The binder covers a stretch of β-strands and neighboring loops on a bacterial MmcQ-like protein, a surface that mixes aromatic and aliphatic side chains with lysines. It is a helical minibinder of 64 residues.

Target sequence: MNPNTTLHKYLINLPAALLDYPFGDDIHVYKVEGKVFAIYFEDAKSKRLNLKCDPVLAEQLRMVFSEVTPGYHMNKKHWNTVDLTGNLPQSEVFKQIDHSYALIVKKLPKAVKQRLRIQHEGLAWLS

Starting binder: DFAVEEAYFERHKEDPLIKLLYRILRGQGLSREQAIRQTVGFMRAFEGDEPDFRAEMEALAAAQ

Structure prediction before any mutation:
């Protein structure tokens, strides 16, 4: 993914987000404190984003949006795949990104969360 | 410990994601051991907090 795209900029501007390419340029792994919150897959025909999601919400999103399907072979209750080549509004993609990031940060140790709040203004939603 | 990683990989090597990631790493020139370690290392970062994953890894460790 081109690092200048709006999607990349949104993902990398989340507090303490780091981008890694453990499997080459076609797979972008976004982590916070060593935990994966987003995986972007791209090939000639598709652009897909894997995001963690509350199980009840994940099923609801799949029913509402044809672009949202069960996560690629991972625990399907906790992960969705979002097809970025469809008609899903960018604001909805960002909402699902925020949800995934928040779920990951919520499970971080209390001291780590406190450090993140000190270093990154505007993380009130992570309390 | 590679023994646990290898056991996990052998159990799940037909998983489409694990299969894909392993094949990519081998194609990049990593040895079998290196590719397994990196694939399973990713699974720890991706699923490490899930109770089912932790229980499986503990069971595999106990079986070694």
């Amino acid at each position: 993914m081109n690092p200048n795209t709006t999607l990349h900029k949104y993902l990398i501007n989340l507090p303490a987000a780091l981008l890694d390419y453990p499997f080459g340029d076609d797979i972008h792994v976004y982590k916070v404190e060593g935990k994966v919150f987003a995986i972007y897959f791209e090939d000639a025909k598709s652009k897909r984003l894997n995001l963690k999601c509350d199980p009840v919400l994940a099923e609801q999103l799949r029913m509402v949006f044809s672009e949202v399907t069960p996560g690629y072979h991972m625990n399907k209750k906790h992960w969705n795949t979002v097809d970025l080549t469809g008609n899903l509004p960018q604001s909805e993609v960002f909402k699902q990104i925020d949800h995934s990031y928040a779920l990951i940060v919520k499970k971080l140790p209390k001291a780590v969360k406190q450090r993140l709040r000190i270093q990154h203004e505007g993380l009130a939603w992570l309390s | 410990d590679f023994a646990v990683e290898e056991a996990y990989f052998e159990r799940h090597k037909e998983d489409p994601l694990i299969k894909l990631l392993y094949r990519i790493l081998r194609g990049q020139g990593l040895s079998r051991e290196q590719a397994i370690r990196q694939t399973v290392g990713f699974m720890r970062a991706f699923e490490g907090d899930e109770p089912d994953f932790r229980a499986e890894m503990e069971a595999l460790a106990a079986a070694q």

All structures and effects on binding described here come from calculation, not experiment. Each mutant is built on and compared with the template, the best design so far. Swapped residues always belong to the binder.

## Phe42 to Ser

Problem: Phe42, in helix 3, rests against target Phe23, Val29 and Ile39. What does a swap to Ser do?

Solution: Predicted affinity decreases, and the mutant cannot be placed reliably on the target. Small, polar serine probably leaves this hydrophobic patch unfilled.

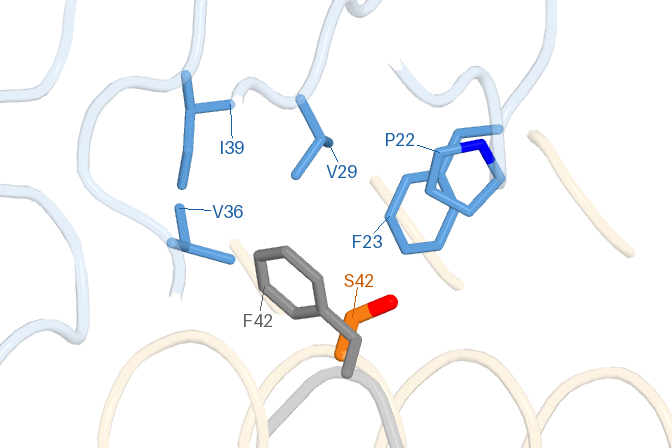
Phe42 (gray) to Ser (orange), with target Phe23, Val29 and Ile39 in blue. Only one of the repeated predictions is pictured each time, with dashes for its possible hydrogen bonds; the text goes by what most predictions agree on, which may be fewer bonds.

## Leu25 to Phe

Problem: Leu25, in helix 2, touches target Phe23. How does Phe fare in its place?

Solution: The calculation disfavors it. No dependable binding mode emerges, so crowding by the rigid ring is only a guess.

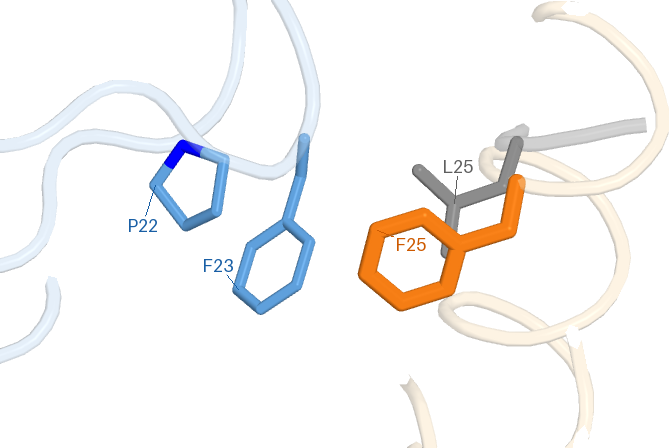
Leu25 to Phe, with target Pro22 and Phe23.

## Glu50 to Thr

Problem: Loop residue Glu50 forms a salt bridge with target Lys52. What if it becomes Thr?

Solution: The swap is predicted to be tolerated, with no real gain, so the template stays. Thr50 finds no lasting partner, but the binder shifts and picks up contacts with target Tyr72 and Phe41, which may offset its losses.

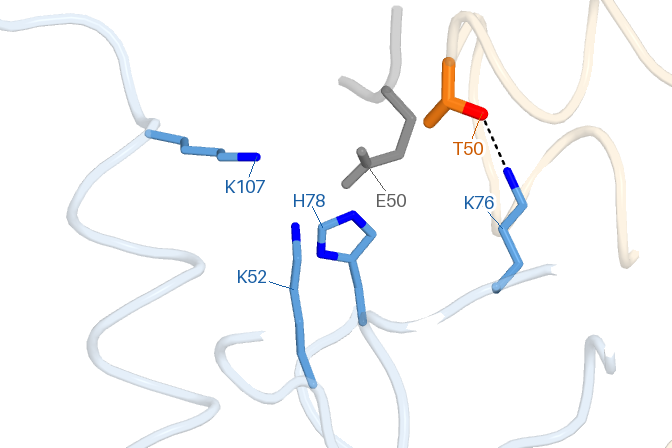
Glu50 to Thr, with target Lys52 and His78.

## Leu17 to His

Problem: Leu17, in helix 2, lies against target Phe41 and Met74. What happens with His?

Solution: Predicted binding is weaker, and the binder's placement becomes uncertain. Histidine is probably too polar for these greasy neighbors.

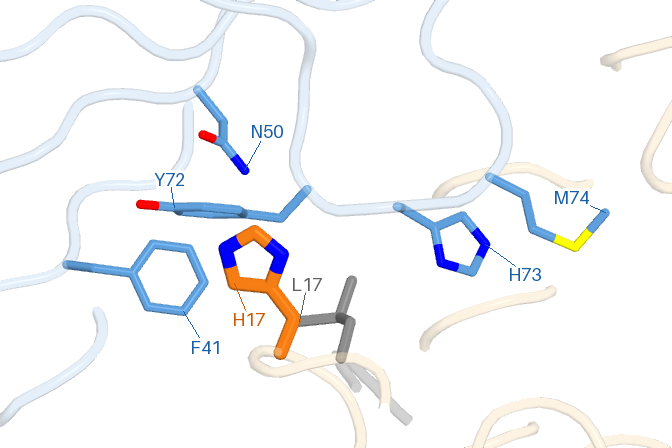
Leu17 to His, with target Phe41 and Met74.

## Phe42 to Thr, Ala45 to Phe

Problem: In helix 3, Phe42 meets target Phe23, Val29 and Ile39, while Ala45 shares a backbone hydrogen bond with target Val36. What follows from swapping them to Thr and Phe?

Solution: This mutant is a poorer predicted binder, with no trustworthy pose. Losing the Phe42 ring could explain it, as with serine, but either swap may contribute.

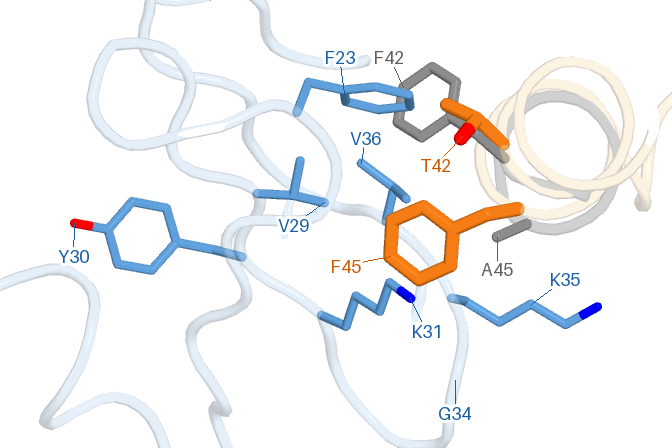
Phe42 to Thr and Ala45 to Phe, overlaid on the earlier pose, with target Phe23, Val29 and Val36.

## Leu17 to Asp, Phe46 to His

Problem: Leu17 touches target Phe41 and Met74, and Phe46, in helix 3, touches target Val36, Ile39, Met74 and Trp79. How do Asp17 and His46 compare?

Solution: Together they are predicted to be damaging, and no reliable complex forms in the model. Burying polar groups against hydrophobic surface is the likely cost.

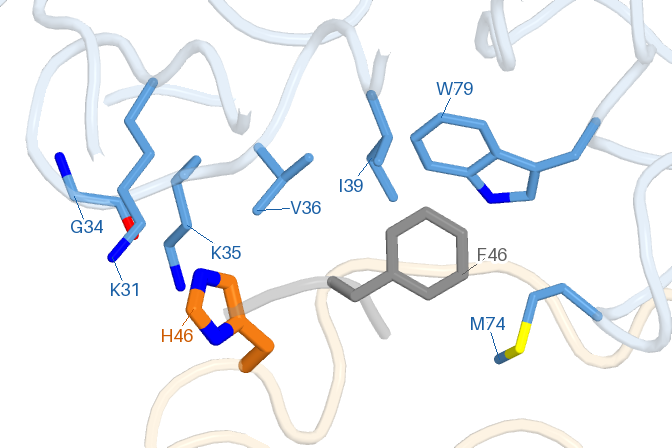
Phe46 to His, overlaid on the earlier pose, with target Val36, Ile39, Met74 and Trp79.

## Leu21 to Ala

Problem: Leu21, in helix 2, leans on target Phe23. What does trimming it to Ala do?

Solution: Predicted affinity increases, and this mutant becomes the template. Ala21 still touches Phe23, while the binder shifts, gaining contacts with target Phe41, Tyr72 and His73 and losing a hydrogen bond to target Pro22. The smaller side chain may let the helix settle more comfortably.

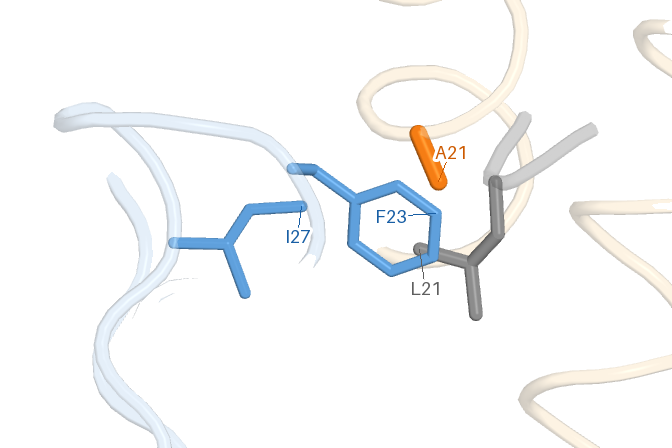
Leu21 to Ala, with target Phe23 and Ile27.

## Ala45 to Glu, Phe46 to Val

Problem: Ala45 now lacks a steady partner, and Phe46 contacts target Val36, Ile39, Tyr72 and Trp79. What comes of Glu45 with Val46?

Solution: Predicted binding is much stronger, and both swaps enter the template. Glu45 forms a salt bridge with target Lys31, Val46 keeps contact with target Val36 and Trp79, and binder Glu50 reaches target Lys107. Charge pairing and reduced bulk may both help, but neither swap is tested alone.

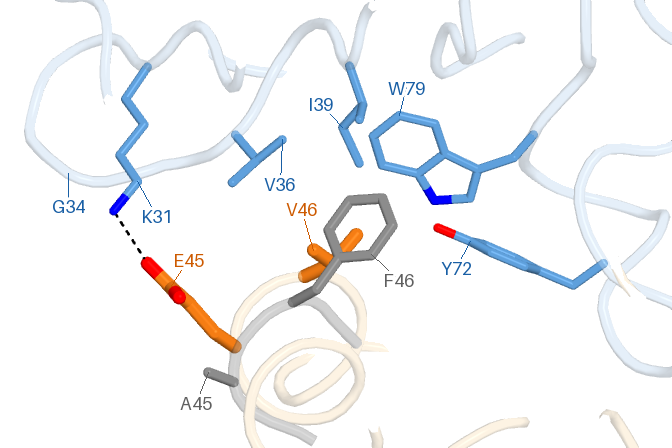
Ala45 to Glu and Phe46 to Val, with target Lys31, Val36 and Trp79.

## His12 to Arg

Problem: His12, in helix 1, sits against target His73. How does Arg fare there?

Solution: It is predicted to be advantageous and is carried forward. Arg12 hydrogen-bonds to the backbone of target Tyr72 and Met74, while binder Asp15 and Asp52 gain backbone partners in the same target loop. These bonds seem to outweigh the like charge of nearby target Lys76 and the lost bridge to target Lys107.

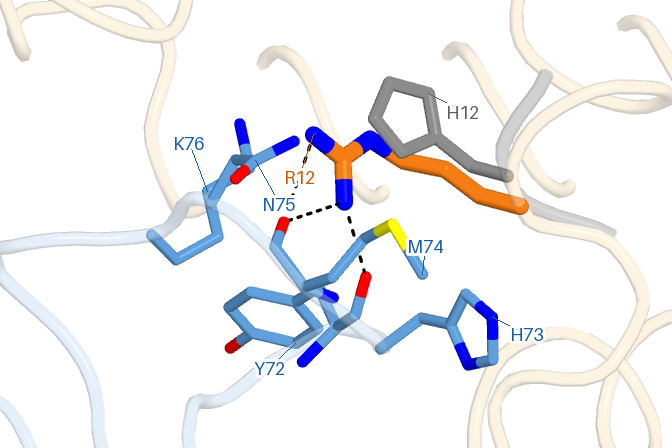
His12 to Arg, with target Tyr72, His73, Met74 and Lys76.

## Leu25 to Arg

Problem: Leu25 still rests on target Phe23. What if it becomes Arg?

Solution: Predicted affinity decreases sharply. Arg25 only grazes target Pro22, the binder moves, and its Arg12 loses its hydrogen bonds to the target backbone. With Phe also disfavored, this spot seems to suit a moderate aliphatic side chain.

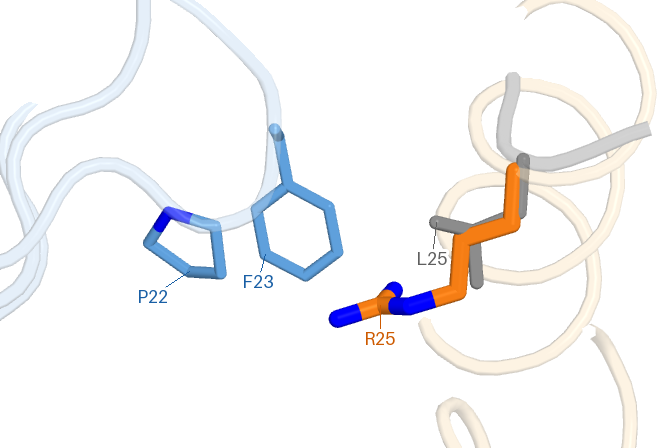
Leu25 to Arg, the old binder overlaid on the new pose, with target Pro22 and Phe23.

## Glu47 to Phe

Problem: Glu47, in helix 3, touches target Tyr72 and pairs with target Lys76. What does Phe do here?

Solution: The mutant is a poorer predicted binder. Phe47 reaches target Met74 and Trp79, but this apparently cannot repay the lost salt bridge and the loosened hold of binder Arg12.

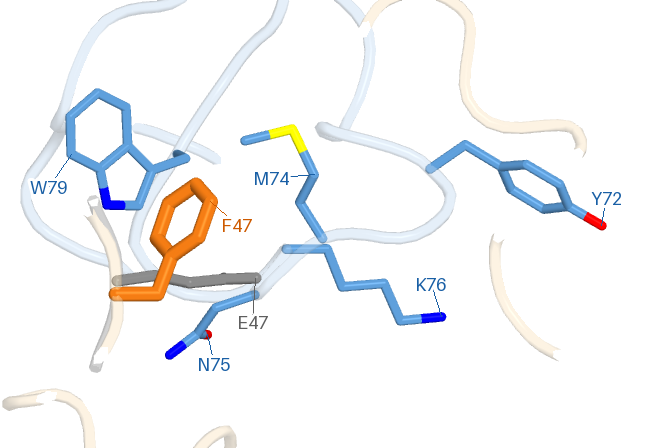
Glu47 to Phe, with target Tyr72, Met74, Lys76 and Trp79.

## Glu50 to Leu

Problem: Glu50 pairs with target Lys52 and lies against target His78. What is the effect of Leu?

Solution: The calculation strongly disfavors it. Leu50 touches target Asn75 and His78, but the salt bridge goes, as do some contacts of binder Arg12. Since Thr is tolerated in an earlier template, the cost may reflect the changed pose or a greasy group in polar surroundings, beyond lost charge alone.

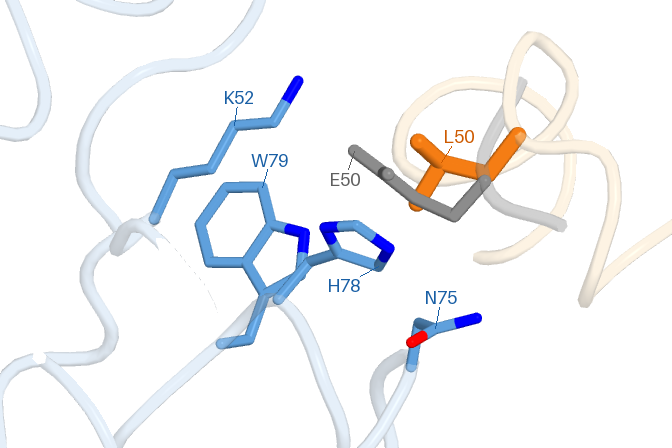
Glu50 to Leu, with target Lys52, Asn75 and His78.

## Glu47 to Asn

Problem: What if Glu47, the partner of target Tyr72 and Lys76, becomes Asn?

Solution: Predicted binding is weaker. Asn47 touches target His73 and hydrogen-bonds to target Trp79, while binder Arg12 loses its bonds to the loop. Both swaps here suggest that a negative charge helps, perhaps by easing repulsion between binder Arg12 and target Lys76.

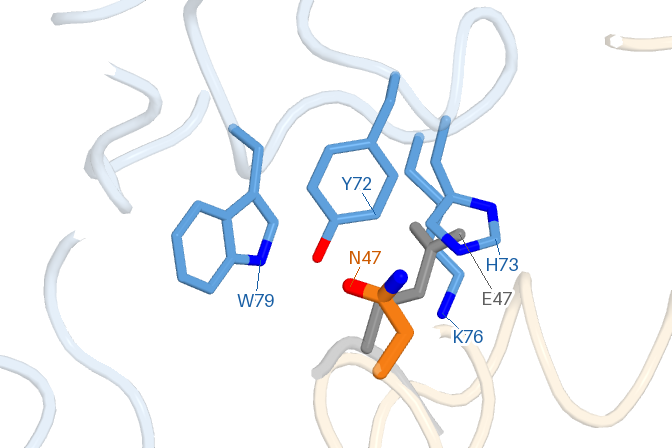
Glu47 to Asn, with target His73, Lys76 and Trp79.

## Gln28 to Phe, Asp52 to His

Problem: Gln28, in helix 2, brushes target Phe23, and Asp52, in helix 4, hydrogen-bonds to the backbone of target Lys77. How do Phe28 and His52 fare?

Solution: The pair is predicted to be damaging. Phe28 has no stable contact, and His52 only skims target His78. Lost backbone bonds from binder Asp52 and Arg12 may be responsible, though the swaps cannot be separated.

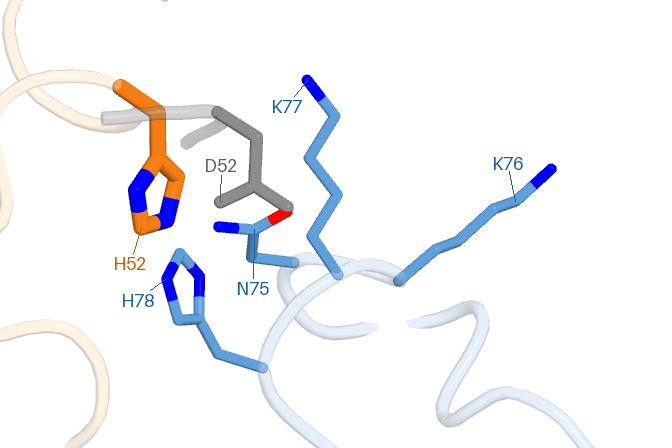
Asp52 to His, with target Lys77 and His78.

## Phe53 to Met

Problem: Phe53, in helix 4, scarcely reaches target Lys76. What does a swap to Met bring?

Solution: Predicted affinity decreases. Met53 makes no steady contact, and binder Arg12 loses its hold on target Met74 and Lys76. The contacts at position 53 itself do not explain the result.

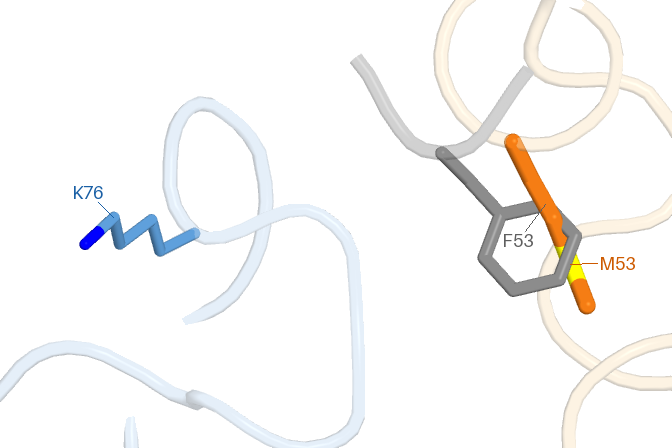
Phe53 to Met, with target Lys76.

## Leu20 to Phe

Problem: Leu20, in helix 2, nestles against target Ile27 and Phe41. How does Phe compare?

Solution: It makes a far poorer predicted binder. The ring keeps those partners and adds target Asp26, Glu42 and Asp43, while binder Arg12 loses its backbone partners. Pressing a bulky nonpolar group against acidic residues is probably costly.

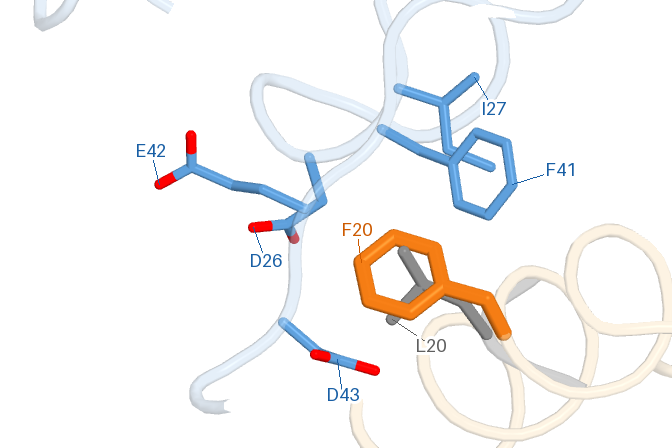
Leu20 to Phe, with target Asp26, Ile27, Phe41, Glu42 and Asp43.

## Phe42 to Tyr

Problem: Phe42 sits among target Phe23, Val29 and Ile39. What happens when Tyr adds a hydroxyl?

Solution: Predicted binding is much weaker. Tyr42 trades target Ile39 for Pro22, and binder Arg12 sheds contacts. The hydroxyl probably fits poorly in this nonpolar patch and displaces the ring.

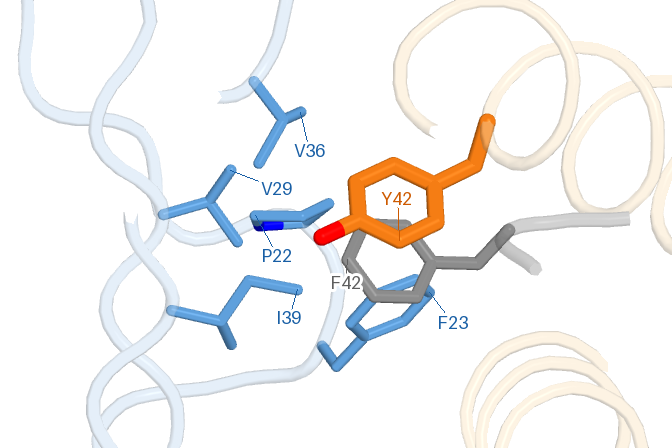
Phe42 to Tyr, with target Pro22, Phe23, Val29 and Ile39.

## Leu20 to Arg, Gln28 to Met

Problem: Leu20 contacts target Ile27 and Phe41, while Gln28 grazes target Phe23. What do Arg20 and Met28 do together?

Solution: They are predicted to be highly damaging. The binder shifts, Arg20 keeps Phe41 but loses Ile27, and Met28 has no steady partner. A charge on hydrophobic surface is a plausible cause, although neither swap is isolated.

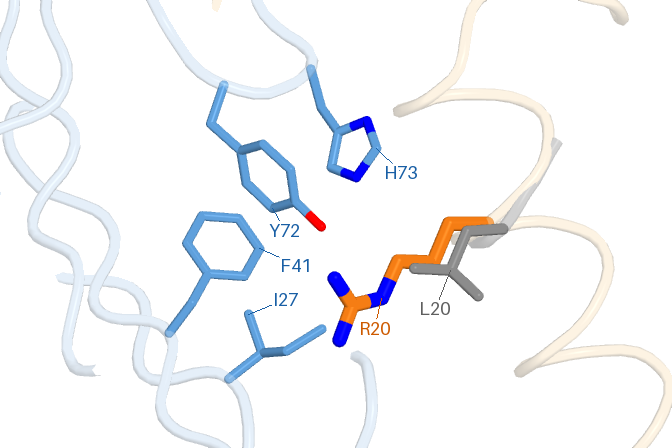
Leu20 to Arg, the old binder overlaid on the new pose, with target Ile27 and Phe41.

## What the target wants

The best design carries Leu21 to Ala, Ala45 to Glu, Phe46 to Val and His12 to Arg, and is a far better predicted binder than the start.

Final binder: DFAVEEAYFERRKEDPLIKLAYRILRGQGLSREQAIRQTVGFMREVEGDEPDFRAEMEALAAAQ

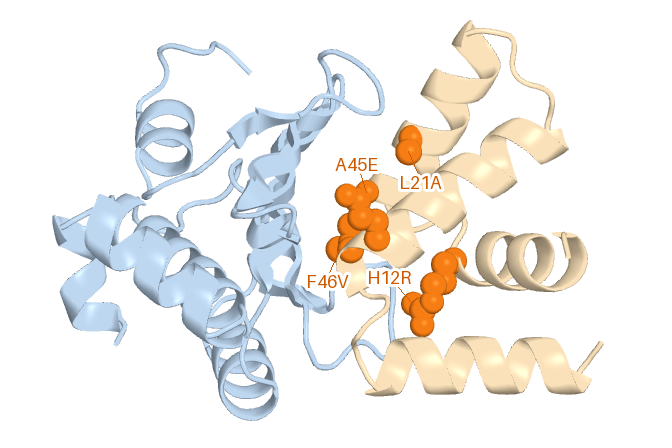
The final complex, with the target pale blue, the binder pale orange and the changed side chains as orange spheres.

The predictions favor a closely fitted hydrophobic center. Binder Phe42 covers target Phe23, Val29 and Ile39, while binder Leu17, Leu20 and Leu25 cover target Phe23, Ile27 and Phe41. Smaller can be better, as with Ala21 and, in combination with Glu45, Val46.

Around this center, they favor binder Glu45, Glu47 and Glu50 facing target Lys31, Lys76 and Lys52, respectively, with binder Arg12 and Asp52 hydrogen-bonding to the backbone of the target loop from Tyr72 to Lys77. They disfavor polar or charged groups in the center, aromatic bulk at binder positions 20 and 25, greasy replacements at 47 and 50, and swaps, even distant ones, that loosen Arg12 from that loop.